Designing a minibinder against SecB

The target was the protein-export protein SecB from Alphaproteobacteria, a chaperone that keeps newly made proteins unfolded for secretion. Its binding site combined an exposed β-strand edge with neighboring helices bearing both hydrophobic and polar side chains. All structures and binding effects described here were computed, and none was measured.

Target sequence: MTDATPDIDQPTSQPGAEPKTPMIRVLAQFAKDLSFENPSILSAQQGTQSPEIELGIDVRVDPGSPQEGIFSVDLRLSAKAKRQDAVVFIIELIYTGIFQLQDARQQDIEPMLLVECPRLLFPFARRVIAEITREGGHPPLLIDPIDFVGLYRQQLSSQRSSPGAEPALSA

Starting binder sequence: NKIEFPYMEMKIFQTKDLKKAEEQYKEWEKQIIEEATDDPNVKERVLQLKLFKDGDDYVVLSRTRVKLN

Modelled complex:
């Protein structure tokens, strides 16, 4: 029996049936780790131009109590701000959520944990970074929204870019 | 015996500097190769790595899923 939901344009998920929809509950969320380096407010050119930001994002999932559907999701944000070659600041934040997945099938677990959970955490982590950079004497850093869904979907169509076909052309 | 859920990770690196993006890609590629060859206890492994341009940014994107015996 095929029970795969078509990804076409099919609105109906079972007439009259009440299919269980995967659900996410947020049991807890908190800043797990924060480091901030603010090396030279006075010595550097505290120019009026916005620094260039290098942004790293790492979503890691650790099982908490898997039999109960409980997972820990770490959203690690790393931002390095530079003017030319001078570091303006470096901030790293691990913002963690404890989630319970309900009615999730095995194939639903990865997208729920790597896409939906970090999407739920991101606004909070973004605010922490803005507050800490403000306390550092800078205009608050508001990291642009991340399209976790779009990025994950790119990975689902594997083999699109092989290591030998990387676009490392002249810059 | 016990049901183990896989280790899962997704990493994203954004920069306007192509050289830095290429360096990040090589670093993660080296880690992927080392992991693929070093652990006989791995039951299942999915490793994907991409470098692409998104607007004015270069993006390196990695997805890892590892299930142990």
């Amino acid at each position: 029996m095929t029970d795969a939901t078509p990804d076409i344009d099919q609105p109906t998920s079972q007439p009259g049936a009440e299919p269980k929809t995967p659900m996410i509950r947020v049991l807890a969320q908190f800043a797990k780790d924060l480091s901030f380096e603010n090396p030279s407010i006075l010595s550097a050119q505290q120019g009026t131009q916005s620094p260039e930001i290098e942004l790293g994002i790492d979503v890691r999932v650790d099982p908490g109590s898997p039999q109960e559907g409980i997972f820990s999701v770490d959203l690690r944000l790393s931002a390095k701000a530079k003017r030319q070659d001078a570091v303006v600041f470096i901030i790293e934040l691990i913002y963690t959520g404890i989630f319970q997945l309900q009615d999730a099938r095995q194939q639903d677990i990865e997208p729920m944990l790597l896409v939906e959970c970090p999407r739920l955490l991101f606004p909070f982590a973004r605010r922490v970074i803005a507050e800490i950079t403000r306390e550092g004497g800078h205009p608050p850093l508001l990291i642009d929204p991340i399209d976790f869904v779009g990025l994950y979907r790119q990975q689902l169509s594997s083999q699109r870019s092989s290591p030998g076909a990387e676009p490392a052309l002249s810059a | 015996n016990k049901i183990e859920f896989p280790y899962m990770e997704m990493k994203i690196f954004q920069t306007k500097d192509l050289k830095k993006a290429e360096e990040q890609y090589k670093e993660w590629e080296k880690q992927i190769i080392e992991e693929a060859t070093d652990d006989p206890n791995v039951k299942e492994r999915v490793l994907q790595l991409k470098l692409f341009k998104d607007g004015d940014d270069y993006v390196v994107l990695s997805r890892t899923r590892v299930k142990l015996n």

The 69-residue binder paired its first strand with the target's edge, with M8, M10, I12 and Q14 forming backbone hydrogen bonds to target V61, V59, I57 and L55, respectively. Binder F5 reached from a loop to a hydrophobic patch, while the second and third strands faced the target's helices. Each design was built from, and compared with, the best one so far, called the working design.

The edit F5Y sharply reduced predicted binding. The binder's phenylalanine had rested against target P66, F71 and I109, and with tyrosine the binder could not be placed reliably. A hydroxyl is costly to bury among nonpolar groups, and the starting interface may have depended on this patch, though no trustworthy structure showed the cause. F5 was retained.

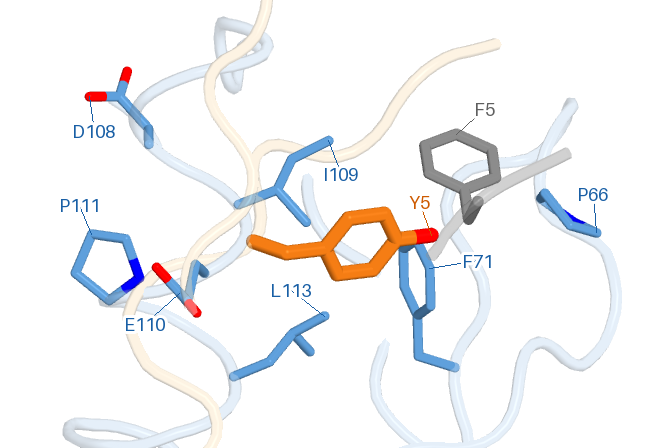
F5Y is overlaid on the earlier design's pose near target P66, F71 and I109, with the old side chain gray, the new one orange and target residues blue. Dashes in these pictures mark polar contacts in a single prediction; the text follows the consensus of the predictions, so the two can differ.

Together, Y7E and Q14I improved predicted binding. Both lay in the binder's first strand. Y7 had only grazed target R60 and V61, and E7 made no lasting contact. I14 kept the backbone hydrogen bond to target L55 and added packing against it. Elsewhere, binder E4 gained a backbone hydrogen bond to target Q106, and binder K20 lost its salt bridge to target E54. Isoleucine suits both a strand and a leucine neighbor, which may have helped, but neither edit was tested alone. Both entered the working design.

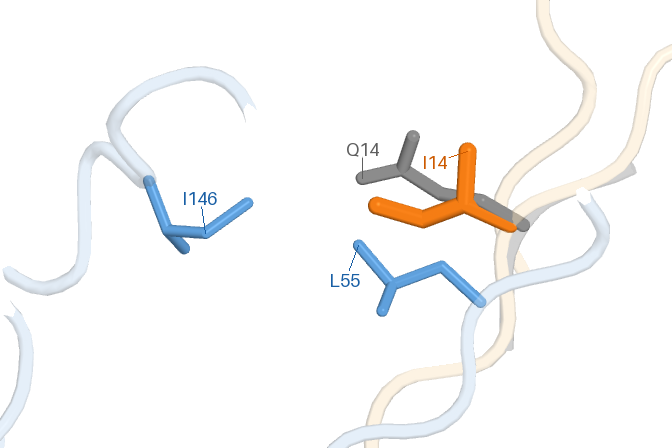
Q14I is shown with target L55 and I146.

A design carrying M8F underperformed in silico. In the binder's first strand, methionine had fitted among target V61, I109, E110 and L114. Phenylalanine preserved the backbone pairing and most of these neighbors, exchanging I109 for L113. With such similar contacts, the likely difference was shape: a flexible chain can follow a surface that a rigid ring fits less well. Methionine stayed.

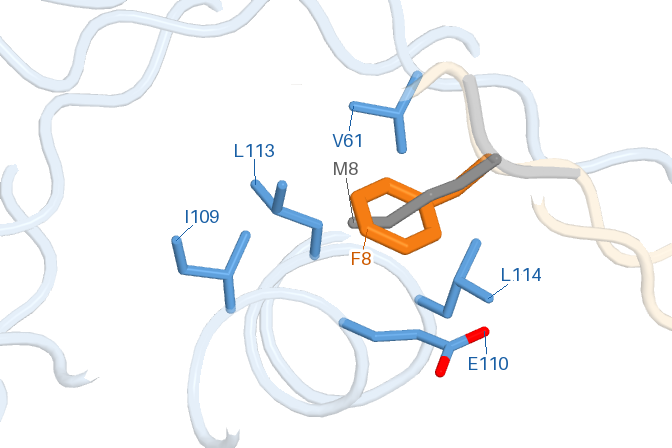
M8F is shown among target V61, I109, E110, L113 and L114.

With L47T, predicted binding was essentially unchanged. Neither side chain at this position in the binder's second strand held a contact with the target. The salt bridge between binder K20 and target E54 reappeared without evident benefit, and the edit was not carried forward.

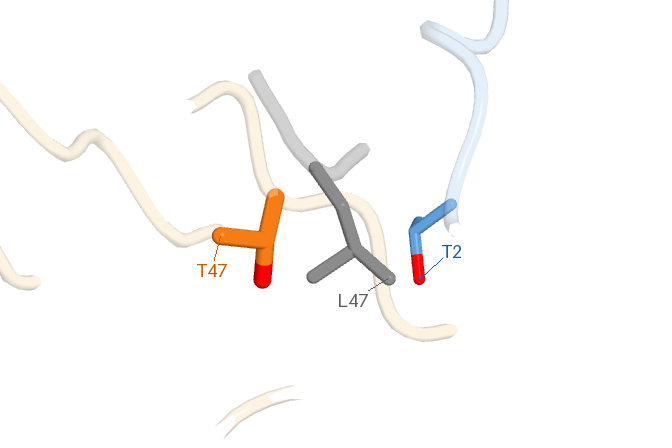
L47T is shown with target T2.

K20Q, in the binder's first helix, was computed to be neutral. Lysine had lain against target E54, close to the like charge of target K82. Glutamine removed that possible repulsion and hydrogen-bonded to E54, but also gave up any charge attraction to it. These effects may have balanced, and K20 remained.

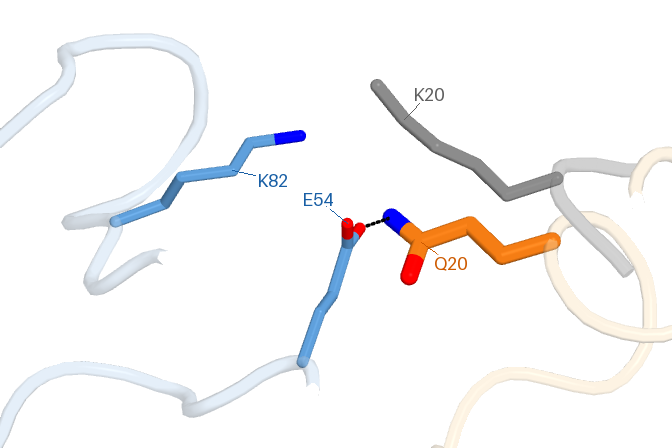
K20Q is shown beside target E54 and K82.

The predicted effect of R63M was positive. From the binder's third strand, arginine had formed a salt bridge with target E110 and touched target Y152 and Q155. Methionine kept the Q155 contact and reached hydrophobic target L114. The binder shifted, bringing its R65 against target E110 and into a hydrogen bond with Q155, while some contacts of binder I3, E4 and L61 were lost. A nonpolar chain plausibly suited the surface around L114, with R65 taking over the polar partners. R63M joined the working design.

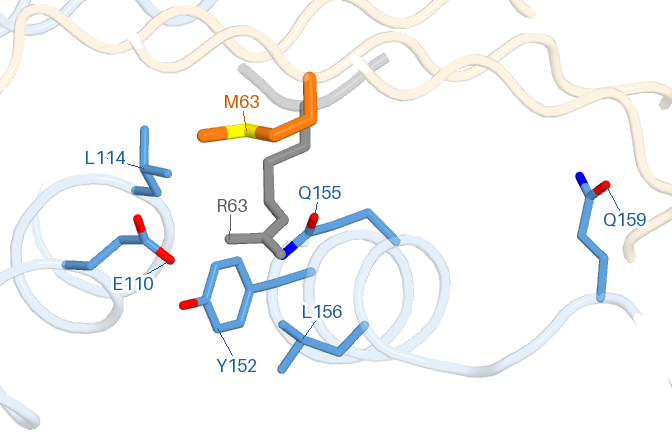
R63M is shown with target E110, L114, Y152 and Q155.

Combining M8E with D17R was computed to be strongly unfavorable. Binder M8 had nestled against target V61, E110, L113 and L114, while D17, in a binder loop, had sat near the like charge of target E52. The variant yielded no dependable structure of the complex. Placing a carboxylate among hydrophobic residues and beside another glutamate was a plausible cause, although its effect could not be separated from that of D17R. Both edits were dropped.

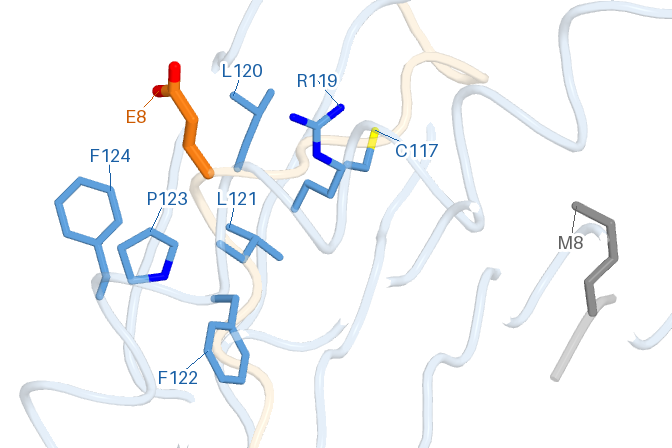
M8E is overlaid on the earlier design's pose, with target residues including C117, L120, L121 and F124.

The design with K11H was less likely to bind, by the model. Lysine in the binder's first strand had lain against target D58. Histidine kept that contact and added a hydrogen bond, but the binder moved and its E9 lost contact with D58. Because histidine is mostly uncharged at neutral pH, it may have complemented this acidic spot less well. The working design kept lysine.

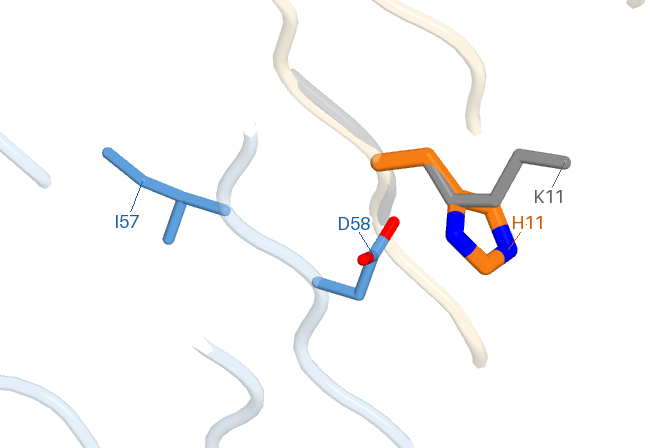
K11H is shown next to target I57 and D58.

L49I made no appreciable difference to predicted binding. Leucine in the binder's second strand had no stable target partner, and isoleucine merely brushed target S162. Rearranging a hydrophobic side chain so peripheral to the interface apparently mattered little, and L49 stayed.

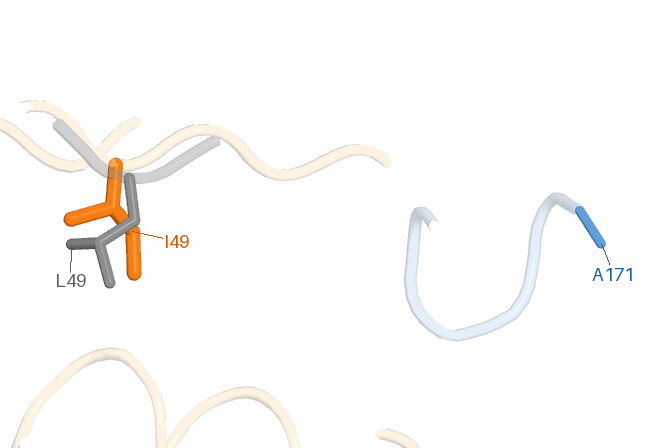
L49I is shown with target A171.

F5Y, now made alongside the retained Y7E, Q14I and R63M, left predicted binding about the same. Binder F5 had touched target P63, P66, F71 and I109, whereas tyrosine settled against none of them. The hydroxyl again seemed poorly matched to the patch, but the rest of this interface may have been better able to compensate. The cost of an edit thus depended on its background. F5 was kept.

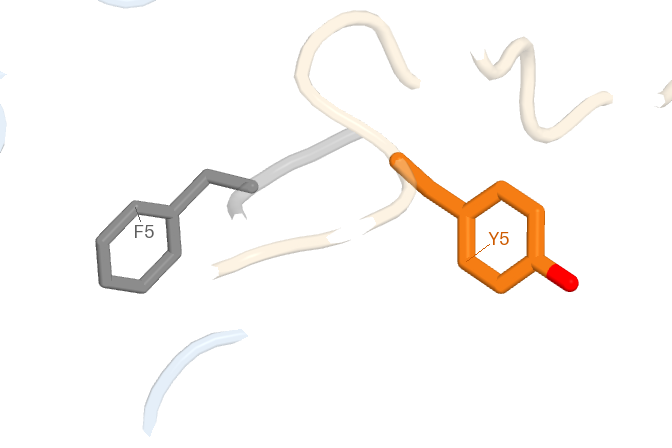
F5Y is shown with the old binder overlaid on the new pose and no target residue close enough to draw.

The pair L49F and K50T reduced predicted binding. In the binder's second strand, position 49 lacked a steady target contact before and after. K50 had hydrogen-bonded to target S157 and the backbone of target Q154, while the shorter threonine bonded to target Q155 and S158. The binder shifted, gaining contacts through Q48 and L61 but losing the hydrogen bond from its R65 to target Q155. Lysine's reach may have mattered, though the bulkier F49 could also have contributed. Neither edit was adopted.

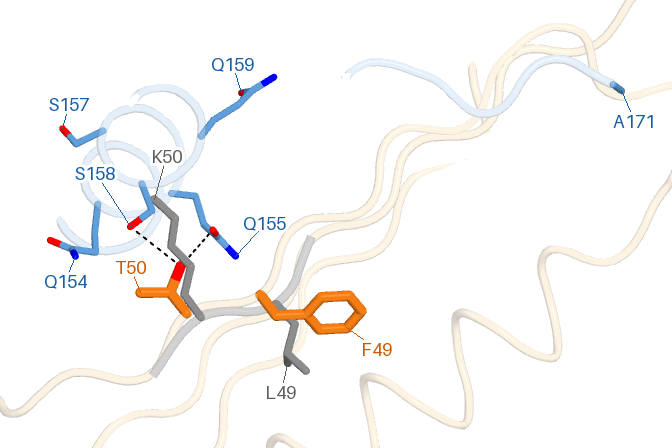
K50T and L49F are shown with target Q154, Q155, S157 and S158.

Q48S performed on a par with the working design in silico. Glutamine in the binder's second strand had only skimmed target Q155. Serine met target S158 and Q159 in a shifted pose, which added contacts toward the target's C-terminus but broke the hydrogen bond between binder R65 and target Q155. The added contacts brought no net predicted gain, so Q48 remained.

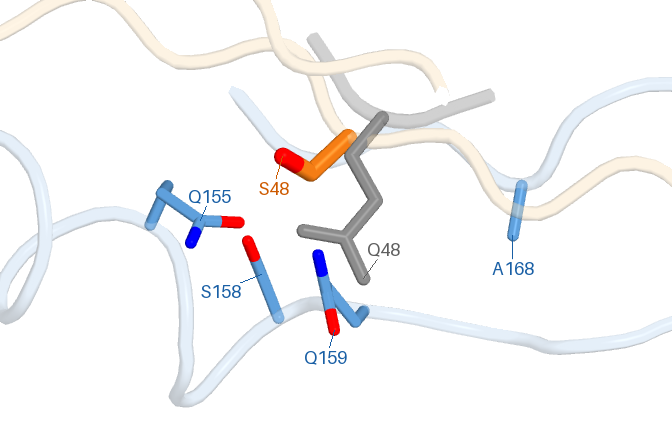
Q48S is shown near target Q155, S158 and Q159.

The predicted effect of F5W was neutral. Like phenylalanine, tryptophan in this binder loop lay against target P66, F71 and I109, and it traded target P63 for Q106. The patch appeared to accommodate a larger aromatic group without rewarding it, and the edit was set aside.

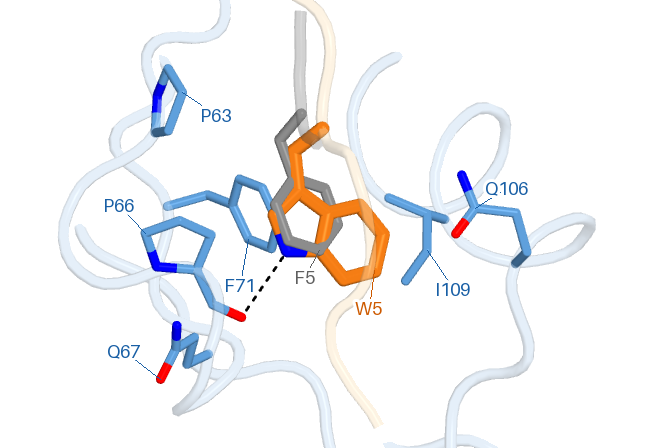
F5W is shown among target P63, P66, F71, Q106 and I109.

A design with V46Q outperformed the working design in silico. Neither valine nor glutamine at this position in the binder's second strand made a persistent target contact, so the contacts did not explain the result. The edit was carried forward.

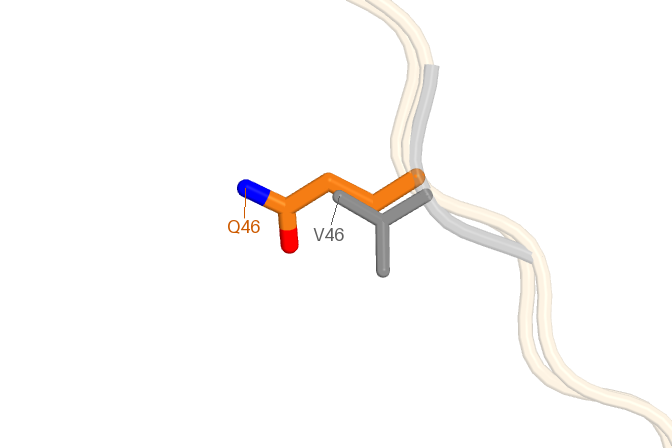
V46Q is shown with no target residue near enough to draw.

M8F and K20Y together had a negative predicted effect. Binder F8 touched the same target residues as methionine had. Binder K20, whose salt bridge with target E54 had returned in the working design, gave way to a tyrosine that contacted target E54 and K82 and hydrogen-bonded to K82 and D85. Meanwhile, binder F5 lost contact with target I109 and L113. The outcome matched that of M8F alone in an earlier background, but the contribution of K20Y remained unknown. Both were discarded.

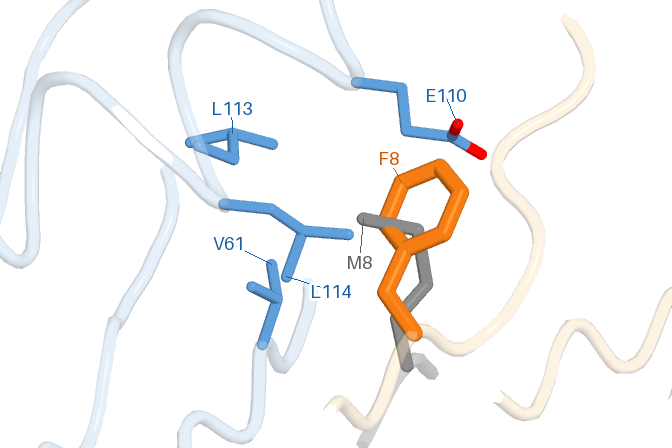
M8F is shown with target V61, E110, L113 and L114.

Predicted binding was about unchanged by L47Q. Glutamine, like leucine and threonine at this binder position, found no regular partner on the target, suggesting that polarity here mattered little to the interface. L47 was retained.

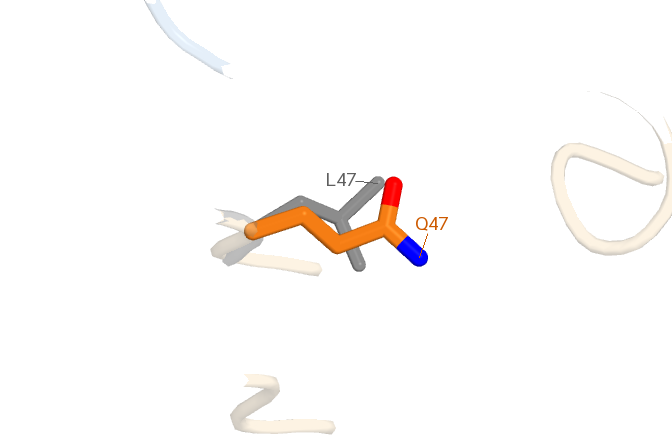
L47Q is shown with no target residue within drawing range.

F13K greatly reduced predicted binding. Phenylalanine in the binder's first strand had made only glancing contact with target E54 and L55, whereas lysine formed a salt bridge with E54. However, the binder shifted, and although new contacts formed elsewhere, its F5 left target L113 and its E7 lost a salt bridge that had formed with target R60. The ring may have supported the binder's own fold or the position of its pairing strand, a role that target contacts alone would not reveal. The edit was rejected.

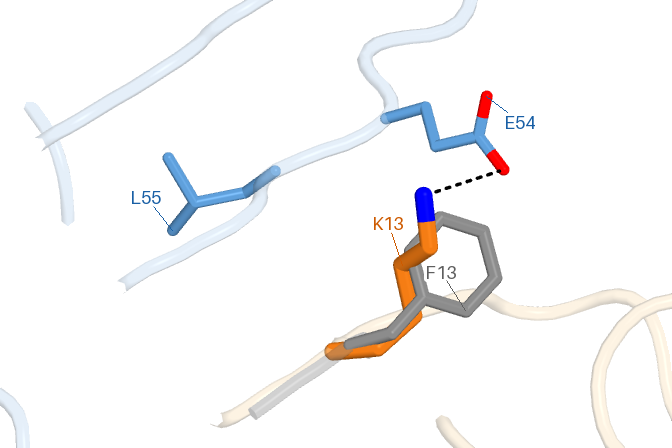
F13K is shown beside target E54 and L55.

The best design overall carried Y7E, Q14I, V46Q and R63M. It far outperformed the starting design in silico, and its interface was predicted with confidence.

Final binder sequence: NKIEFPEMEMKIFITKDLKKAEEQYKEWEKQIIEEATDDPNVKERQLQLKLFKDGDDYVVLSMTRVKLN

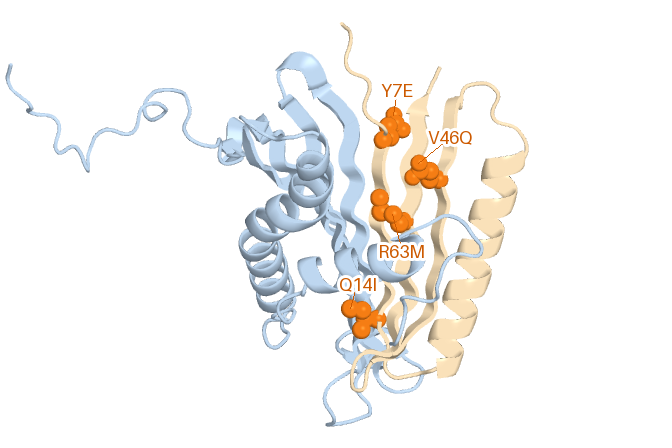
The final complex is shown with the target pale blue, the binder pale orange and the side chains that differ from the start as orange spheres.

Against this target, the predictions favored a binder whose positions 8, 10, 12 and 14 paired through the backbone with the exposed strand. Along that binder strand, they preferred flexible methionine at 8, lysine at 11 beside target D58, and phenylalanine at 13 despite its sparse contacts. Isoleucine at 14 and glutamate at 7 were favored as a pair. Facing the target's helices, the preferred binder had nonpolar methionine at 63 against target L114, with arginine at 65 meeting target E110 and a long lysine at 50 reaching target Q154. Phenylalanine or tryptophan suited binder position 5, glutamine was favored at 46 for unclear reasons, and the single edits at 20, 47, 48 and 49 made little difference.

The predictions argued against phenylalanine at binder position 8, histidine at 11 and lysine at 13, and tyrosine at 5 was risky depending on the background. Glutamate at 8 and threonine at 50 were also suspect, though each was tried only in combination. A new hydrogen bond or salt bridge was not enough by itself to improve predicted binding.